# Fitting a minibinder to a charged, aromatic face of acetolactate synthase

How does a small helical protein grip a surface where greasy rings lie among charged side chains? This site on acetolactate synthase from Rhodobacterales mixes phenylalanines and tyrosines with arginines, acidic groups and exposed loop backbone. Covering the rings is generally favorable, but any polar group stripped of water along the way needs a new partner.

Target sequence: MRDTLSFSVLAFAGLGLWAQPTLAAELPNLPSGLVPQLLEEFVEVKPDGIFTYARFRFVAPELSDNASLDYEALADDFLVLCEQYALPKLSDQPEPIDRVIISFSDRAIEFGLSDPDAIQFFEQFTLKSGACIWEQF

Starting minibinder, 92 residues long: MRGLSPEEVEAFISALRSLREGHEGALRAIYAFLASNGEAAVEFLMDYGARFALRDEEDKEKVRRALRRIRRARTQREAAEAILEFVEELRE

Modelled complex:
């Protein structure tokens, strides 16, 4: 009676189910046509003593090859990601979220470290009454 | 880099005083970004400086212009340059 062979089956079967297109199917189609990959997401509870932030950091290598993908070209992408990706993932958070920050970089950058040549665009939304609000400020 | 006016210094210091010990990482990130271009410093400045430091419409318009430059910056270096220009404008 070997217990070792039973747990290996389910673990890899779960990864085999990953052959289902979950990454591309989980992200909405973006207005710019950008196809980013989620680098990380996390919640910071009042790092400034005031607001709780939810951060969604994406990588999109095509930013380095396409100068027409600028802030204006990505402007609607930020809102789509806030409303259709971030809000659903945050609905079960025990702490109220005050701000959502969405970023695109051409490369993986560790949060809080700098790469002066990295391409990066970002936007912040206020969460109020279950809606992403762009504050024009 | 020019100095900030006494009122701008007071407003900036007032905003910083609302920070807790756990926010010390954000303060270090602001300094690192101004010296070496950090994502956290830009995001902190966007939320904190714009919403808490200013009391009149002329200063709000300086902030709005700065944020437009920072958002449009393509590289972290360009964003850091925009932040430094904004800090200099506050010291007029």

All structures and binding changes here come from computation, and none has been checked by experiment. The starting binder meets the target through helices 2 and 3, the loops that follow them, and the beginning of helix 4. Each round mutates the running best and is compared with it.

## 1. What happens when a helix 2 glutamate shrinks?

With E43S, predicted binding is stronger, and this design becomes the running best. Binder Glu43 forms a salt bridge with target Arg55 and rests against target Ile101, whereas serine only grazes target Gln124. The contacts alone do not explain the gain, though burying the carboxylate may cost more than its salt bridge repays.

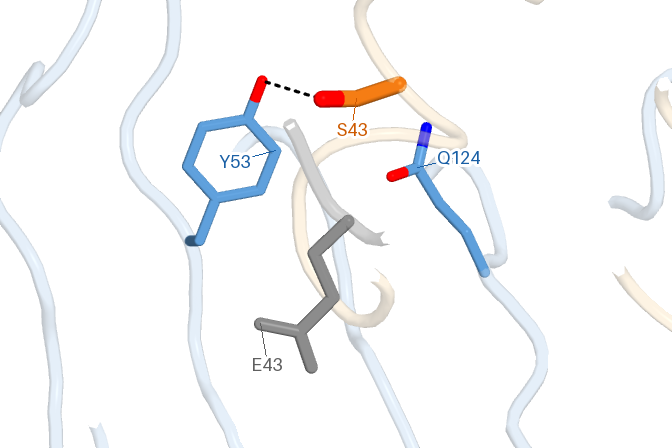
E43S with target Tyr53 and Gln124 in blue, the old side chain in gray and the new in orange, and the old binder overlaid on the new pose. In every panel, a dashed line is a polar contact in that particular model; the description keeps to bonds found in a majority of the models.

## 2. What about a tryptophan in helix 3 and shorter side chains in helix 4?

K60W, Q76T and R77S are together predicted to diminish binding. Binder Trp60 gains a contact with target Phe137. However, binder Gln76 and Arg77 had hydrogen bonded to the target's Asp115 to Ala118 loop, with a salt bridge to Asp117, and their replacements keep only some contact with its Pro116. That loss probably outweighs the new packing.

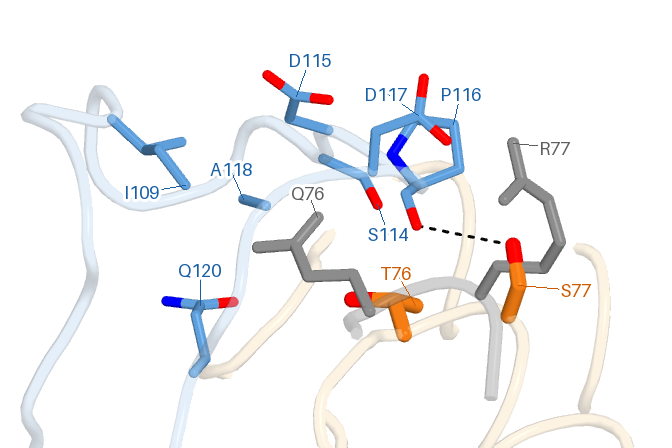
Q76T and R77S beside target Asp115, Pro116, Asp117 and Ala118.

## 3. How does removing two nearby charges play out?

D47T with R51I leaves computed binding about level, so neither is kept. Binder position 47 trades a salt bridge with target Arg99 for contact with target Phe51 and a hydrogen bond to target Gln124, perhaps an even exchange. Position 51 has no consistent partner either way.

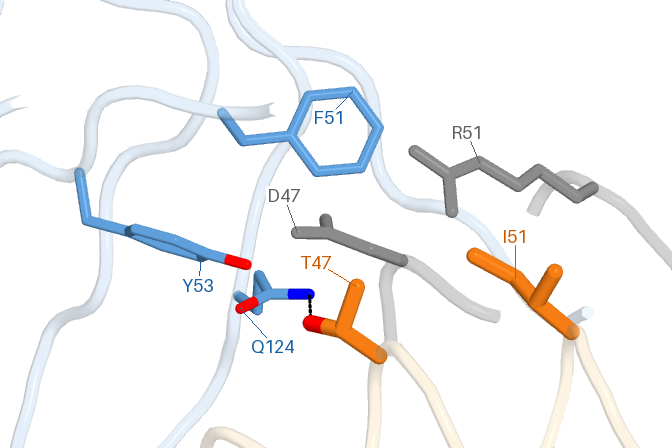
D47T and R51I, overlaid near target Phe51, Tyr53 and Gln124.

## 4. What do a tyrosine and two new acids do?

The calculation disfavors A50Y, T75D and R77E. Binder Tyr50 reaches target Glu135 and Phe137, but Asp75 loses threonine's contact with target Asp117, and Glu77 gives up arginine's hold on target Pro116 and Asp117. Placing acids beside an already acidic loop is a plausible cause.

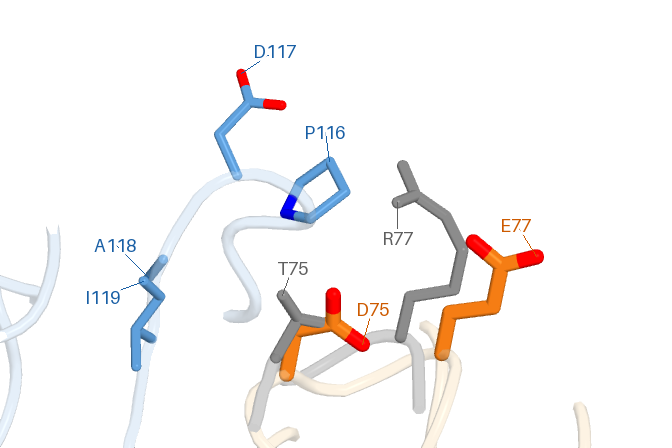
T75D and R77E beside target Pro116 through Ile119.

## 5. What if three small residues grow?

G38W, G49V and A50Y make little difference to predicted binding and are dropped. Neither binder glycine had a regular partner; now Trp38 brushes target Ser114 and Gln120, while Val49 still has none. Binder Tyr50 leans on target Phe137 more fully than alanine does, without a net benefit for the set.

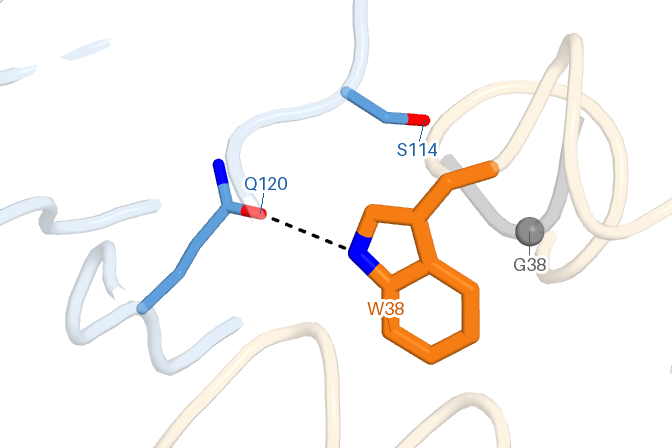
G38W, overlaid near target Ser114 and Gln120.

## 6. Can uncharged side chains stand in for a glutamate and an arginine?

Computed binding drops sharply with E39Y and R74V, and the binder cannot be placed reliably. In the running best, binder Glu39 pairs with target Arg57, while binder Arg74 hydrogen bonds to the backbone of target Leu63, Asn66 and Leu69. Neither replacement can reproduce that chemistry, so either or both could be responsible.

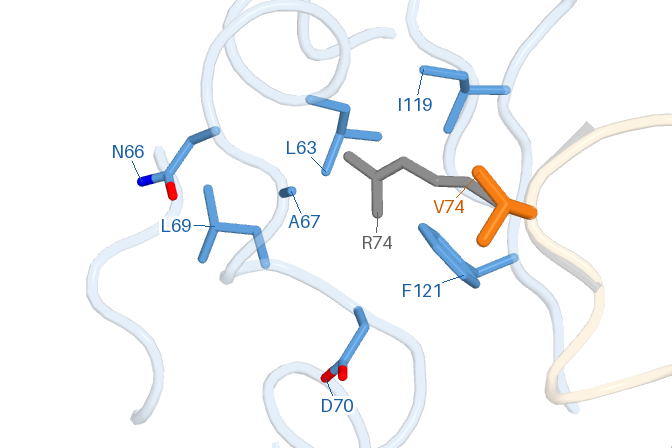
R74V with target Leu63, Asn66, Leu69 and Phe121.

## 7. Does a ring in helix 3 change anything?

V63F is about even by the score, and the running best stands. Binder Phe63 reaches target Phe137, which valine does not, while binder Arg71 loses its hydrogen bond to that residue's backbone. These and other small shifts may cancel.

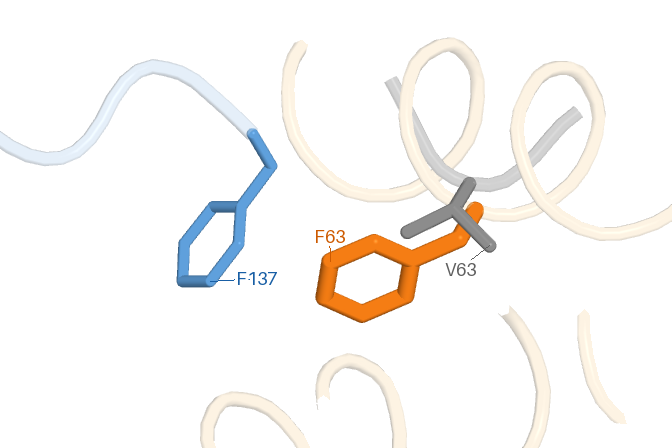
V63F beside target Phe137.

## 8. What does a leucine early in helix 2 do?

A32L leaves predicted binding essentially unchanged and is not retained. Neither alanine nor leucine makes lasting contact with the target, which likely explains the indifference.

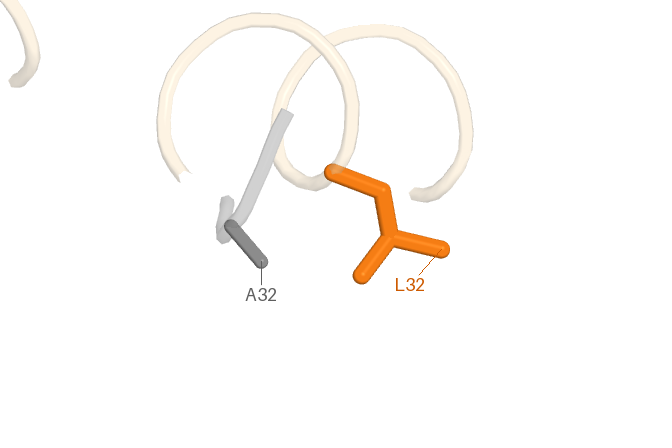
A32L in overlay, with no target residue near enough to show.

## 9. What follows from a charge reversal and two loop mutations?

E39R, R74M and T75N are far inferior by the score, with no trustworthy bound arrangement. Binder Arg39 would bring a positive charge toward target Arg57, and Met74 lacks arginine's side-chain hydrogen bond donors. Both are reasonable suspects, although replacing binder Thr75, which rests on target Asp117, may contribute too.

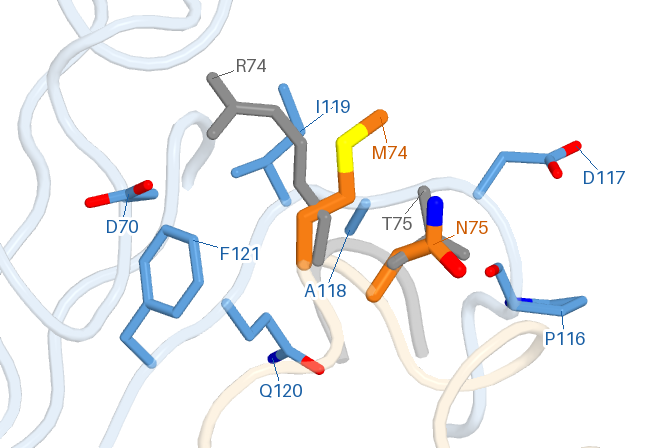
R74M and T75N near target Asp70, Asp117, Ile119 and Phe121.

## 10. How does lysine fare in place of arginine, alongside two glutamates?

Predicted binding is much weaker with S43E, A73E and R74K. Binder Lys74 still lies against target Ile119 and Phe121 but loses the hydrogen bonds to the Leu63, Asn66 and Leu69 backbone of the target. This suggests that charge alone cannot replace arginine's branched guanidinium group. Yet S43E also undoes round 1, and binder Glu73 adds a charge with only glancing contact, so the blame cannot be apportioned.

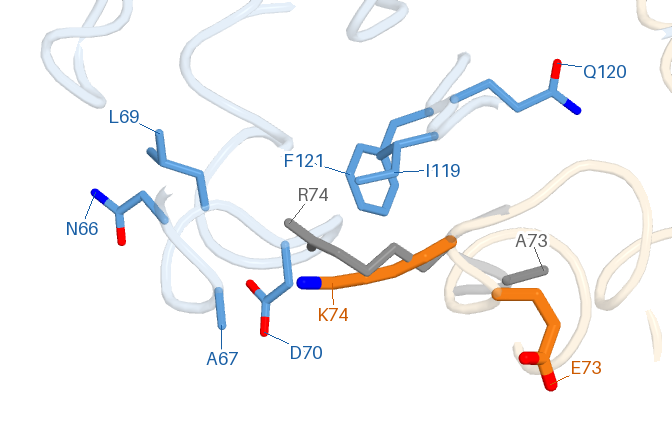
R74K and A73E with target Asn66, Leu69, Ile119 and Phe121.

## 11. What does threonine at binder position 47 do alone?

D47T holds computed binding about steady, so aspartate stays. The salt bridge to target Arg99 gives way to packing against target Phe51 and Tyr53 and a hydrogen bond to target Gln124. This mixed patch seems to accept either chemistry.

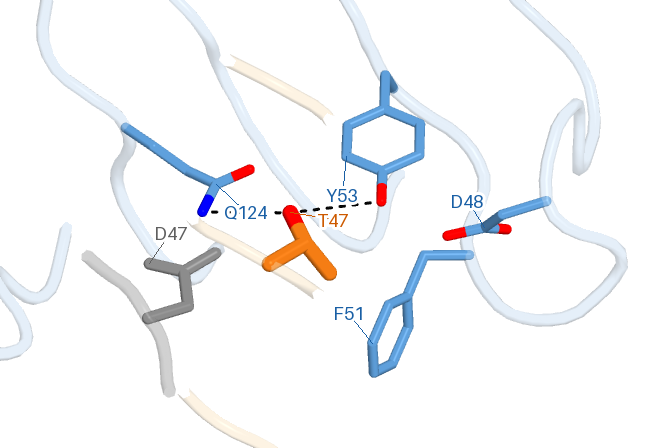
D47T, overlaid near target Asp48, Phe51, Tyr53 and Gln124.

## 12. What if helix 2 gains an amide and helix 3 a glycine?

A40N with R71G is disfavored by the calculation. Binder Asn40 gains a hydrogen bond to target Arg55 and contact with target Phe111. Meanwhile, binder Gly71 gives up arginine's salt bridge to target Glu123 and most of its contact with target Tyr71. Those losses, and glycine's tendency to loosen helices, are the likelier cause.

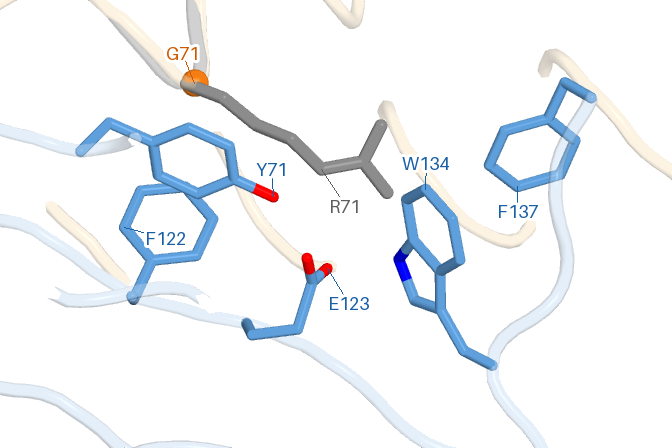
R71G with target Tyr71, Glu123, Trp134 and Phe137.

## 13. How does an acid at binder position 36 fare?

S36E produces no clear shift in predicted binding and is set aside. Serine skims target Gly112, Leu113 and Ser114, and glutamate skims only the first, so its charge probably stays in water.

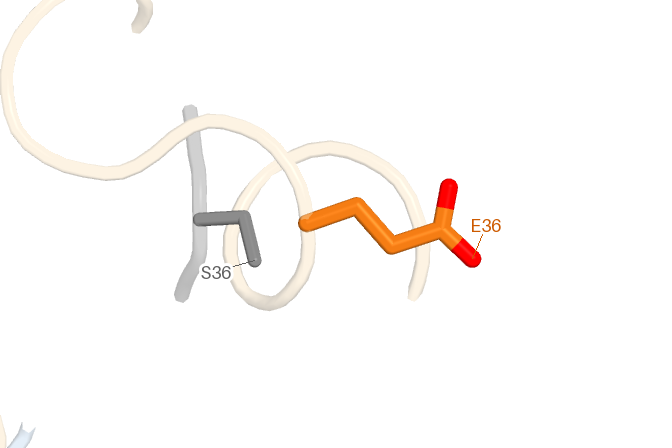
S36E in overlay, with no target residue close enough to draw.

## 14. Does the length of the acid at binder position 39 matter?

E39D roughly ties by the score, and glutamate remains. Aspartate loses the hydrogen bond to target Ser103 but preserves the salt bridge with target Arg57 and the contacts with target Phe111 and Gln120. The exact reach appears negotiable when the charge is retained.

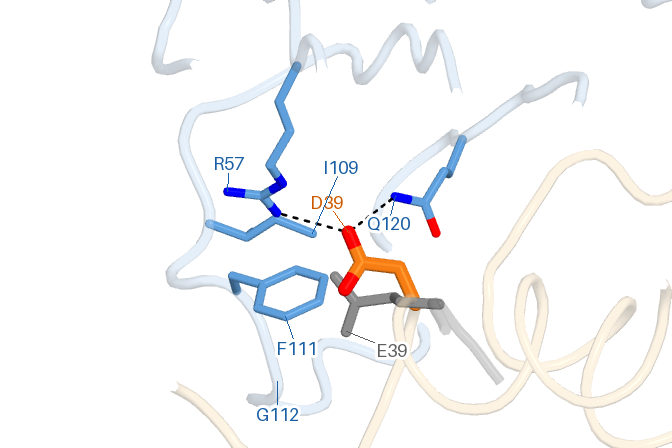
E39D, overlaid near target Arg57, Phe111 and Gln120.

## 15. What comes of three aromatic mutations?

F44Y, K60F and V63F are predicted to boost binding, and all enter the running best. Binder Phe44 had no regular partner, but Tyr44 hydrogen bonds to target Glu44 and nestles against target Pro47 and Tyr53. Binder Phe63 meets target Phe137, while Phe60 makes no lasting contact. Since V63F alone is neutral, the tyrosine is an appealing explanation, though it is never tested separately.

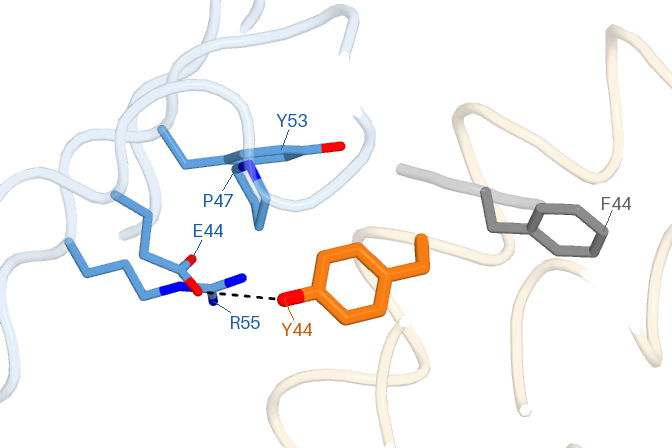
F44Y with target Glu44, Pro47, Tyr53 and Arg55.

## 16. Does swapping methionine for phenylalanine matter?

Computed binding hardly moves with M46F, which is not adopted. Binder Met46 touches target Gln124 and Phe137, whereas the ring touches target Gln124 and Phe122, apparently trading one aromatic neighbor for a comparable one.

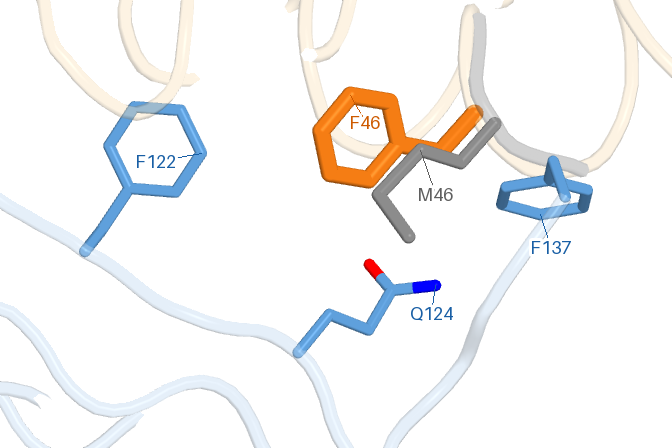
M46F among target Phe122, Gln124 and Phe137.

## 17. What happens when three positions change charge?

M1D, E39Q and R64L send computed binding far down. Binder Gln39 shifts to target Ile101 and Phe122, losing the salt bridge to target Arg57 and the hydrogen bond to target Gln120. Binder Leu64 keeps arginine's contact with target Phe137 but not its hydrogen bond, and position 1 stays unengaged. Given the tolerance for aspartate in round 14, the missing charge at position 39 is the leading suspect, though not an isolated one.

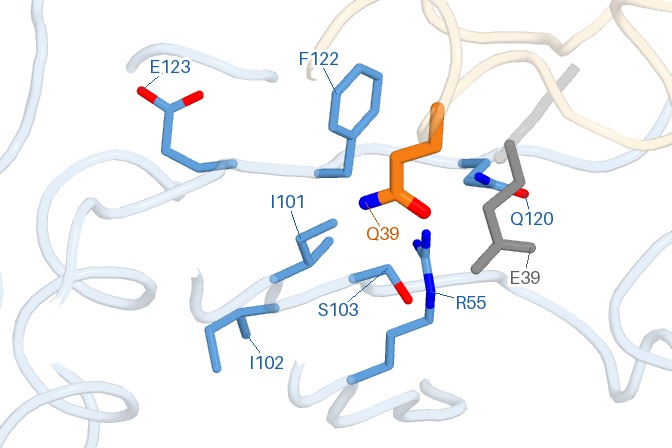
E39Q with target Ile101, Ser103, Gln120 and Phe122.

## 18. What about a loop proline and a smaller residue in helix 4?

The calculation favors A50P with L84V, and both are carried forward. Binder Pro50 rests on target Phe137 as alanine does, and position 84 remains off the interface. Elsewhere, binder Val9 picks up target Asp48, and binder Tyr48 picks up target Phe51. Proline may stiffen the loop, or valine may adjust the fold, but the contacts do not settle it.

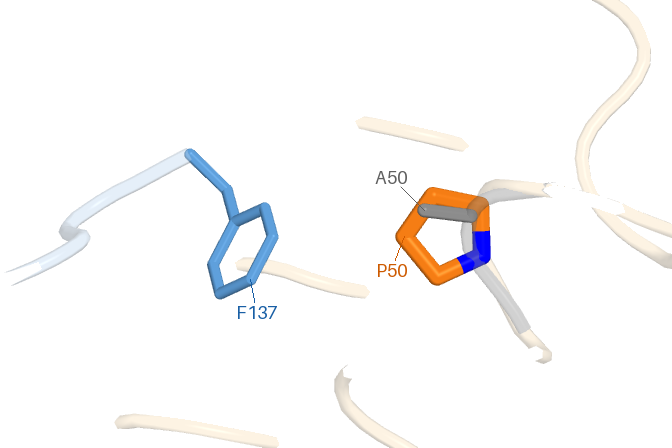
A50P beside target Phe137.

## 19. Do two conservative hydrophobic swaps register?

With L4M and L67I, predicted binding is about the same, and the running best is unchanged. Binder position 4 still touches target Phe111, and position 67 still touches target Phe137, suggesting some freedom in side-chain shape.

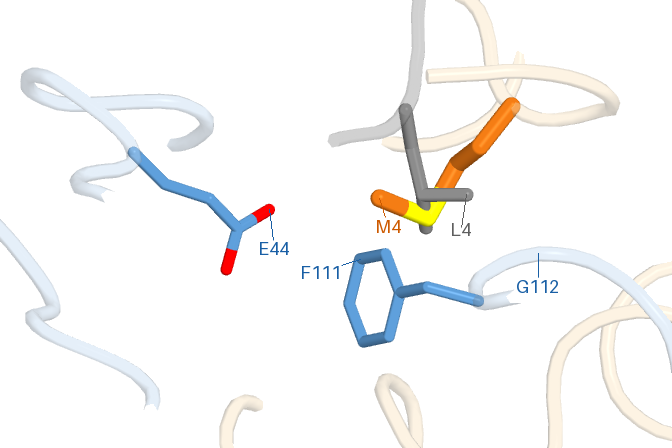
L4M near target Glu44, Phe111 and Gly112.

## What does this target want from a binder?

The overall best comes from round 18. It carries E43S, F44Y, A50P, K60F, V63F and L84V, has a confidently modelled interface, and is predicted to bind far more strongly than the start.

Final sequence: MRGLSPEEVEAFISALRSLREGHEGALRAIYAFLASNGEAAVSYLMDYGPRFALRDEEDFEKFRRALRRIRRARTQREAAEAIVEFVEELRE

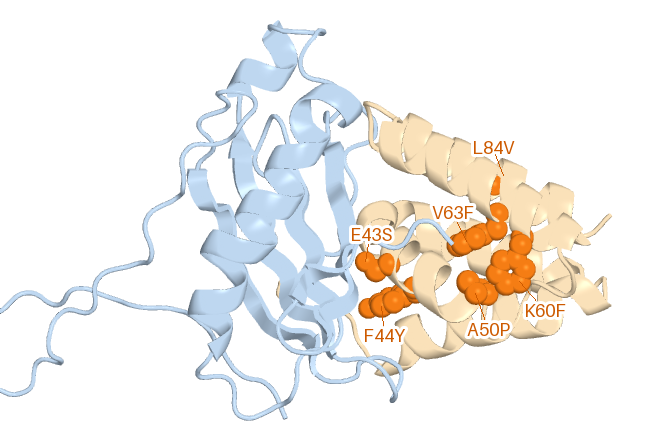
The final complex, with the target pale blue, the binder pale orange and side chains that differ from the start as orange spheres.

The predictions favor two polar anchors on the binder: an acid at position 39, facing target Arg57, and an arginine at 74, donating hydrogen bonds to the target's backbone. Every large predicted loss removes at least one of them, although always alongside other mutations. They also favor keeping binder Arg71 near target Glu123, and binder Gln76 and Arg77 along the target's Asp115 to Ala118 loop.

Around these anchors, the favored binder has a small serine at 43, a tyrosine at 44 that offers both a ring and a hydroxyl, and aspartate or threonine at 47. Its Met46, Pro50, Phe63 and Leu67 form a hydrophobic cradle for target Phe137, though extra bulk there brings no clear predicted gain by itself.

The calculations argue against restoring glutamate at binder position 43, adding acids beside target Asp117, or trimming side chains that hydrogen bond to the target's backbone. They also caution against judging a mutation by its contacts alone, since losing a salt bridge can accompany stronger predicted binding.